# Antibody variants against ribosomal protein bS20

A tyrosine at the end of a helix was the most distinctive residue of this site, flanked by a phenylalanine and several threonines. The target was small ribosomal subunit protein bS20 from Mesomycoplasma hyopneumoniae, and the binder was an antibody Fv. All structures and binding effects were computed from a model's assessment of the interface, not measured.

Target sequence: MANIKSKIKSITKMQKARARNNAIKSRVKTAIKKAKIAISTDASNKSDLIAKAHSEISKAKSKGVFHKNKANRKISRLNLFANTYTTPAQ

Starting design: VH: EVQLVQSGAEVKKPGESLKISCKGSGYTFTSYLIAWVRQMPGKGLEWMGMIIPGLDFTRYSPSFQGQVTISADKSITTAYLQWSSLKASDTAMYYCARDEVRYGRSLDYWGQGTLVTVSS VL: DIVMTQTPLSSPVTLGQPASISCRSSQSLDSEYEERRLSWLQQRPGQPPRLLIYKLSNRFSGVPDRFSGSGAGTDFTLKISRVEAEDVGVYYCMQRESASSTFGGGTKVEIK

Numbering is sequential along each chain, and residues without a heavy-chain or light-chain label belong to the target. The starting design served as the first lead.

1. Heavy-chain serine 31, which grazed Tyr85 from CDR-H1, was changed to histidine. According to the structural model, binding was essentially unaffected, and serine stayed. The ring rested against Thr84, and the heavy-chain Thr30 backbone hydrogen-bonded to Tyr85, but a lost light-chain contact with Ala43 may have offset the gains.

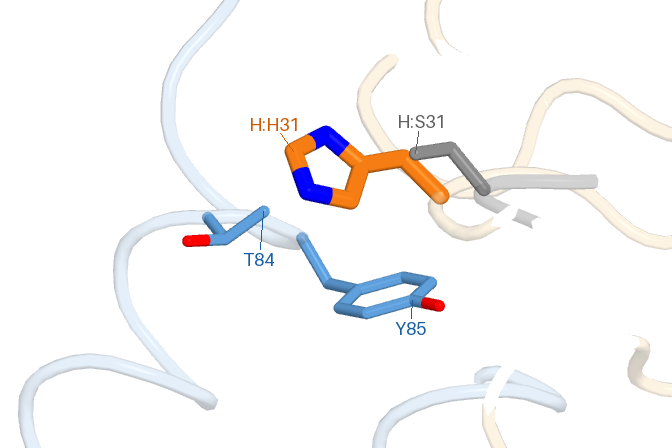
Heavy-chain serine 31 (gray) to histidine (orange), with target Thr84 and Tyr85 in blue. Dashes in these pictures mark polar contacts in a single prediction; some don't hold up in repeat predictions, and the text doesn't count them.

2. Heavy-chain glycine 54, in CDR-H2 and without a stable target contact, became arginine. The prediction classed this mutation as affinity-enhancing, and the variant became the current lead. Arginine lay against Phe81 and Tyr85, and heavy-chain Leu55 also reached Phe81. Covering these aromatic rings probably supplied the gain.

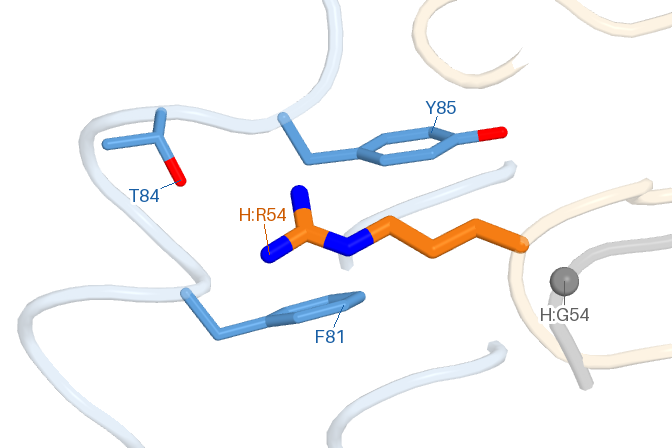
Heavy-chain glycine 54 to arginine, with target Phe81, Thr84 and Tyr85.

3. Heavy-chain arginine 59, which brushed Ile37 and Thr41 from CDR-H2, became glutamine. The variant was expected to bind worse and was set aside. The shorter, neutral side chain made no lasting contact. Since the old contacts were faint and others appeared elsewhere, the structure did not clearly explain the loss.

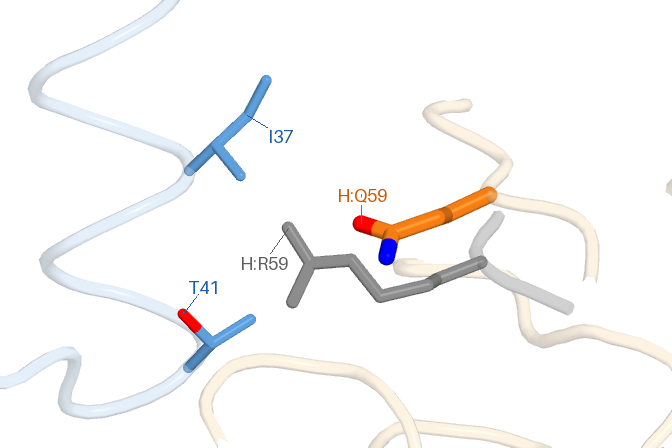
Heavy-chain arginine 59 to glutamine, with target Ile37 and Thr41.

4. Heavy-chain arginine 54, lying against Phe81 and Tyr85, became aspartate. In predicted binding this was neither a gain nor a loss, so arginine stayed. Aspartate only skimmed Phe81, but the antibody shifted and gained hydrogen bonds to Lys33 and the Thr84 backbone. These may have compensated, and positive charge here seemed dispensable.

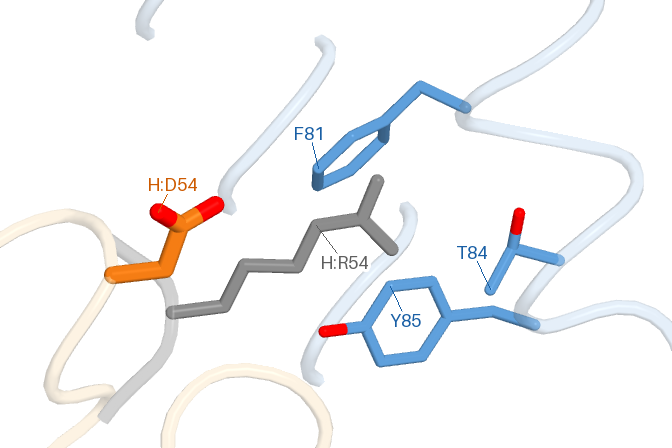
Heavy-chain arginine 54 to aspartate, with target Phe81, Thr84 and Tyr85.

5. Heavy-chain tyrosine 32, hydrogen-bonded from CDR-H1 to the Ala89 backbone, became phenylalanine. The model indicated about the same binding, and the current lead stood. Removing the hydroxyl removed that bond, while heavy-chain Leu33 reached Thr41 and heavy-chain Val101 reached Tyr85. The bond was apparently either minor or replaceable.

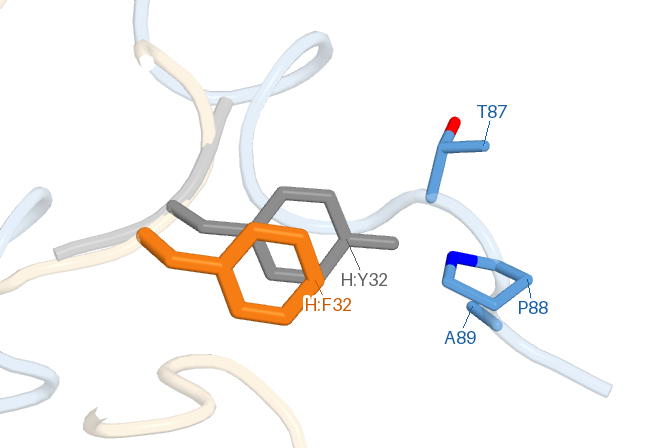
Heavy-chain tyrosine 32 to phenylalanine, with target Thr87, Pro88 and Ala89.

6. Heavy-chain leucine 55, a CDR-H2 residue nestled against Lys36, Ile37 and Phe81, became asparagine. The mutation was computed to reduce affinity and was dropped. The antibody adopted a different pose, with asparagine against Asp42. A short amide was probably a poor match for the largely nonpolar surface that leucine had covered.

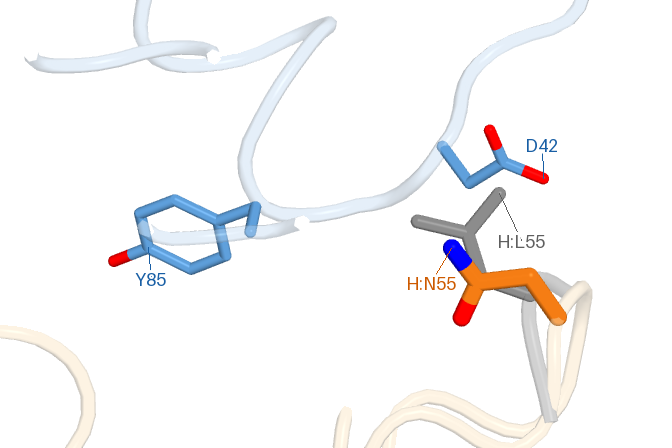
Heavy-chain leucine 55 to asparagine, with target Asp42 and Tyr85 and the old binder laid onto the new pose.

7. Heavy-chain glycine 104, in CDR-H3 and lacking a regular target partner, became histidine. With this mutation the antibody was predicted to bind better, and it became the current lead. Histidine hydrogen-bonded to Asp42. Offering a donor to this loop carboxylate plausibly helped, as no other contacts changed.

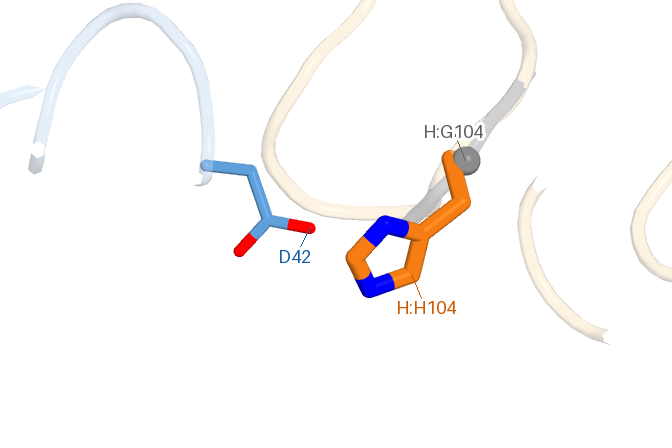
Heavy-chain glycine 104 to histidine, with target Asp42.

8. Heavy-chain valine 101, which sat against Ser40 and Asp42 from CDR-H3, became threonine. Modelled binding was level with the current lead, so valine stayed. The similarly shaped threonine kept both contacts and hydrogen-bonded to the Ser40 backbone. Lost packing elsewhere, on Phe81 and Thr86, may have cancelled the benefit.

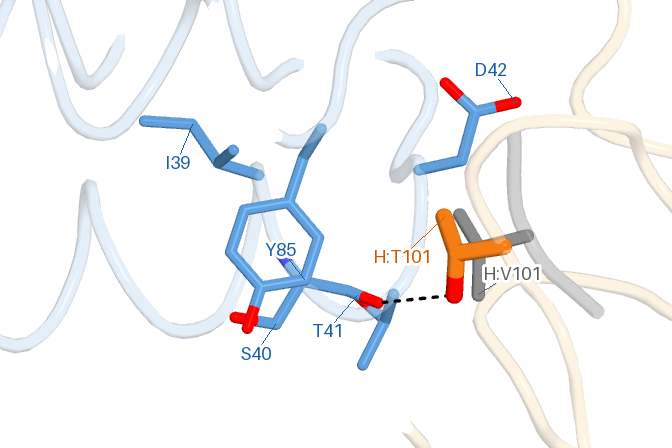
Heavy-chain valine 101 to threonine, with target Ser40, Asp42 and Tyr85.

9. Heavy-chain tyrosine 103, resting on Pro88 from CDR-H3, became glycine. According to the model, binding decreased, and tyrosine was retained. Glycine held no contact, and neighboring residues lost their packing on Asp42 and Thr86. Aromatic rings pair well with proline, so losing that surface, and perhaps loosening the loop, was the likely cost.

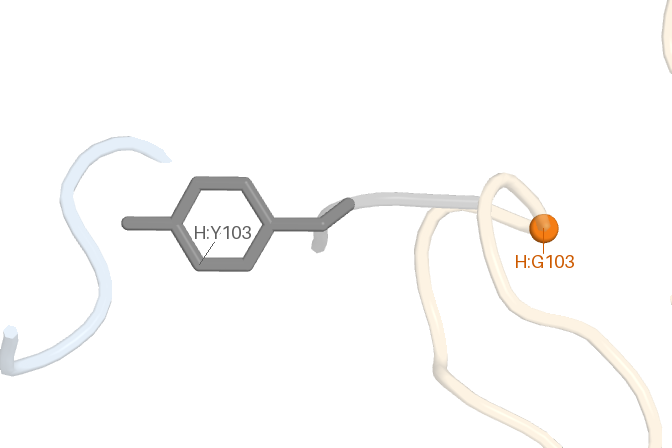
Heavy-chain tyrosine 103 to glycine, with the old binder laid onto the new pose and no target residue near enough to draw.

10. Heavy-chain serine 31, still only grazing Tyr85, was again changed to histidine, now alongside heavy-chain Arg54 and His104. The computed result was affinity-enhancing, and the variant became the current lead. Histidine met Thr84 as before, but heavy-chain Arg54 also hydrogen-bonded to Thr84, and heavy-chain Arg102 to the Asn83 backbone. The contrast with variant 1 suggested that the benefit depended on the surrounding residues.

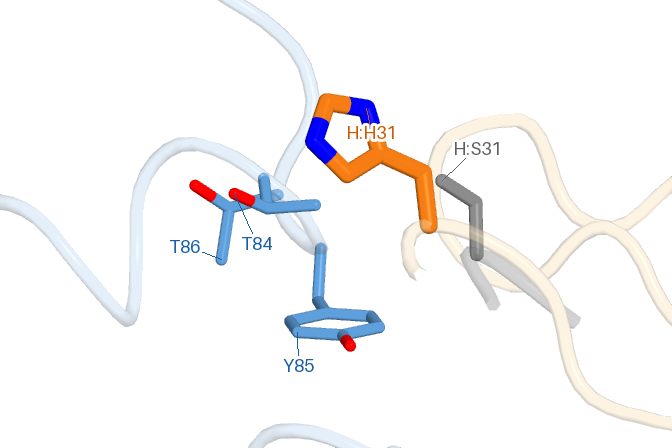
Heavy-chain serine 31 to histidine, with target Thr84, Tyr85 and Thr86.

11. Heavy-chain arginine 54, now touching Phe81 and hydrogen-bonded to Thr84, became valine. The variant was expected to bind slightly worse and was not kept. Valine preserved the Phe81 contact but had no polar side-chain group for Thr84. The small penalty suggested that packing accounted for much of arginine's contribution.

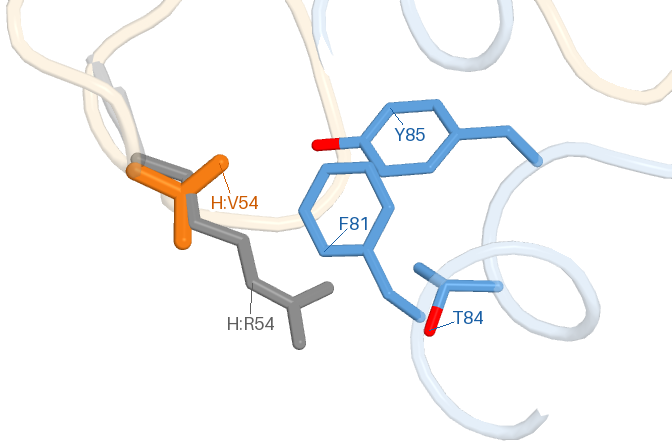
Heavy-chain arginine 54 to valine, with target Phe81, Thr84 and Tyr85.

12. Heavy-chain aspartate 56, a CDR-H2 residue with no persistent target contact, became serine. Predicted binding neither rose nor fell appreciably, and aspartate stayed. Serine also stood clear of the target, which probably explained the tolerance, although heavy-chain Ile52 picked up contacts with Ile37 and Thr41.

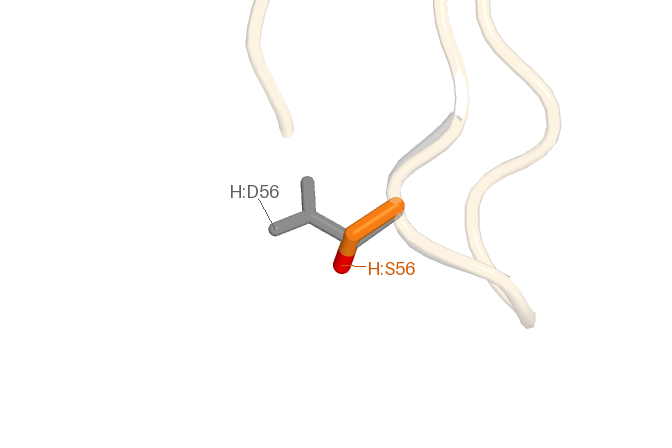
Heavy-chain aspartate 56 to serine, with no target residue near enough to draw.

13. Heavy-chain leucine 33, lightly touching Ser40 from CDR-H1, became glutamine. The model showed weaker binding, and leucine was kept. Glutamine hydrogen-bonded to the Ser40 backbone, but the heavy-chain Thr30 bond to Tyr85, the heavy-chain Tyr103 contact with Pro88 and the light-chain Arg37 salt bridge to Asp42 disappeared. Accommodating the amide seemingly cost more than its bond returned.

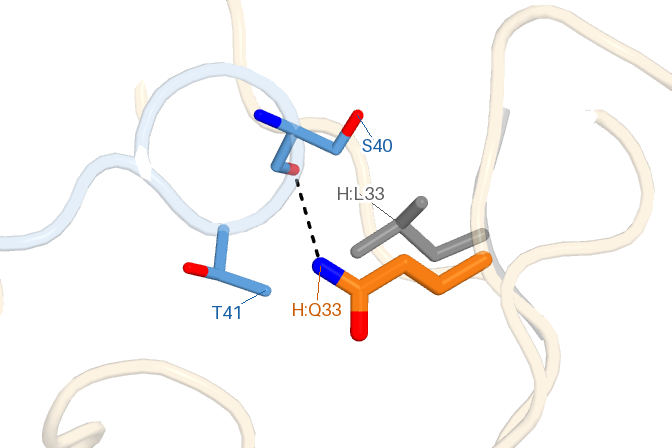
Heavy-chain leucine 33 to glutamine, with target Ser40 and Thr41.

14. Heavy-chain histidine 104, by now only brushing Asp42, became asparagine. The prediction was that this probably reduced affinity, so histidine stayed. Asparagine touched Asp42 just as faintly, while hydrogen bonds elsewhere to the Asn83 and Thr41 backbones were lost. Any penalty may therefore have been indirect.

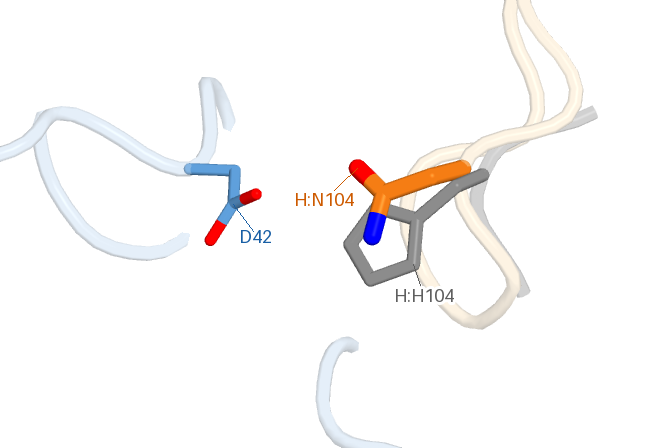
Heavy-chain histidine 104 to asparagine, with target Asp42.

15. Heavy-chain isoleucine 52, set against Ser40 from CDR-H2, became histidine. The antibody was predicted to bind worse, and the mutation was dropped. Histidine hydrogen-bonded to Ser40 and reached Tyr85, but heavy-chain Arg54 lost its bond to Thr84. Like charges also drew together, light-chain Glu34 near Asp42 and light-chain Arg37 near Lys46, suggesting that the ring disturbed the wider fit.

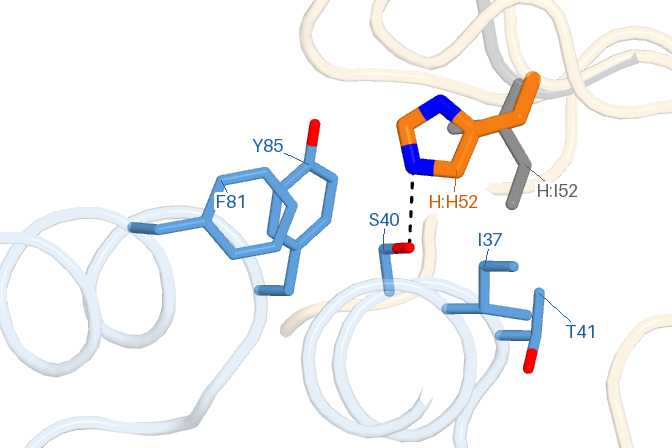
Heavy-chain isoleucine 52 to histidine, with target Ile37, Ser40 and Tyr85.

16. Heavy-chain arginine 54, the partner of Phe81 and Thr84, became asparagine. In computed binding this was a step backward, and arginine remained. Asparagine scarcely reached Phe81 and Tyr85, and other heavy-chain packing on both rings was lost. Poorer coverage probably hurt, without the shift in pose that had accompanied the similarly sized aspartate in an earlier background.

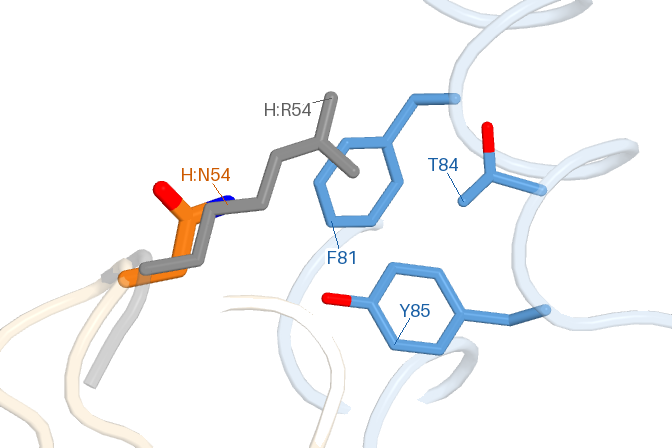
Heavy-chain arginine 54 to asparagine, with target Phe81, Thr84 and Tyr85.

17. Heavy-chain valine 101, now against Ser40 and Tyr85, was again changed to threonine. According to the model, binding increased slightly, and the variant became the current lead. Threonine kept both contacts, added Asp42 and hydrogen-bonded to the Ser40 backbone. Unlike in variant 8, heavy-chain His31 was present and no packing on Phe81 or Thr86 was lost, perhaps letting the hydroxyl yield a small net gain.

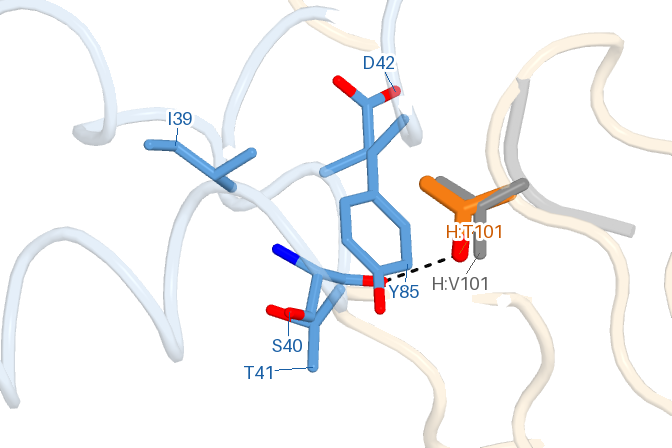
Heavy-chain valine 101 to threonine, with target Ser40, Asp42 and Tyr85.

18. Heavy-chain leucine 55, which touched Lys36, Ile37 and Phe81 and bonded through its backbone to Lys33, became glutamate. Predicted binding was about equal, so leucine stayed. Glutamate gave up Ile37 but kept the other contacts and formed a salt bridge with Lys33. Its length and charge may have compensated in a way asparagine could not.

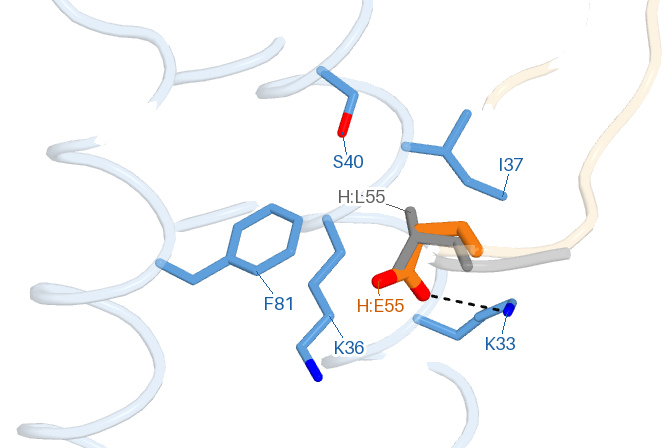
Heavy-chain leucine 55 to glutamate, with target Lys33, Lys36, Ile37 and Phe81.

The best design overall was variant 17, predicted to bind far better than the start. It carried four heavy-chain mutations: serine 31 to histidine, glycine 54 to arginine, valine 101 to threonine and glycine 104 to histidine.

Final design: VH: EVQLVQSGAEVKKPGESLKISCKGSGYTFTHYLIAWVRQMPGKGLEWMGMIIPRLDFTRYSPSFQGQVTISADKSITTAYLQWSSLKASDTAMYYCARDETRYHRSLDYWGQGTLVTVSS VL: DIVMTQTPLSSPVTLGQPASISCRSSQSLDSEYEERRLSWLQQRPGQPPRLLIYKLSNRFSGVPDRFSGSGAGTDFTLKISRVEAEDVGVYYCMQRESASSTFGGGTKVEIK

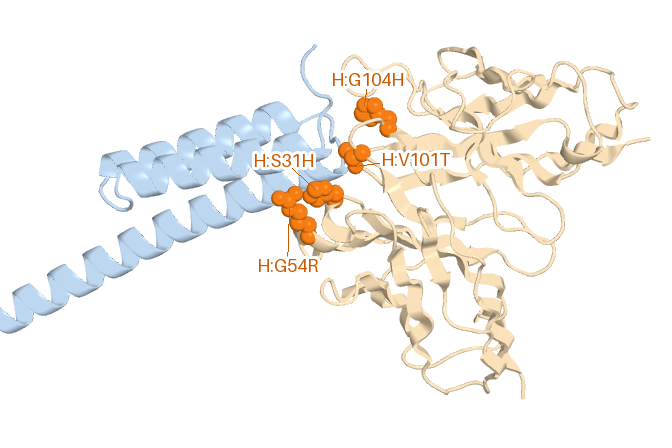
The final complex, with the target pale blue, the binder pale orange and side chains that differ from the start as orange spheres.

The predictions favored a binder that covered Ile37, Phe81 and Tyr85 and placed hydrogen bonds around them. In the heavy chain, that meant nonpolar Ile52 and Phe57, leucine or the lysine-pairing glutamate at 55, and preferably a side chain at 54 able to reach Phe81 and Thr84. Heavy-chain His31 against Thr84 and heavy-chain Thr101 against Ser40 helped only once other mutations were present. Heavy-chain Arg102 and the ring of heavy-chain Tyr103 held the stretch from Asn83 to Pro88, and histidine was preferred at heavy-chain 104, although its bond to Asp42 did not persist. Light-chain Arg37 supplied a countercharge for Asp42, and light-chain Arg96 bonded to the Thr41 backbone.

The predictions disfavored asparagine at heavy-chain 54 or 55, glutamine at heavy-chain 59 and removal of the ring at heavy-chain 103. They also went against the polar replacements at heavy-chain 33 and 52, where a new hydrogen bond came at the expense of established contacts.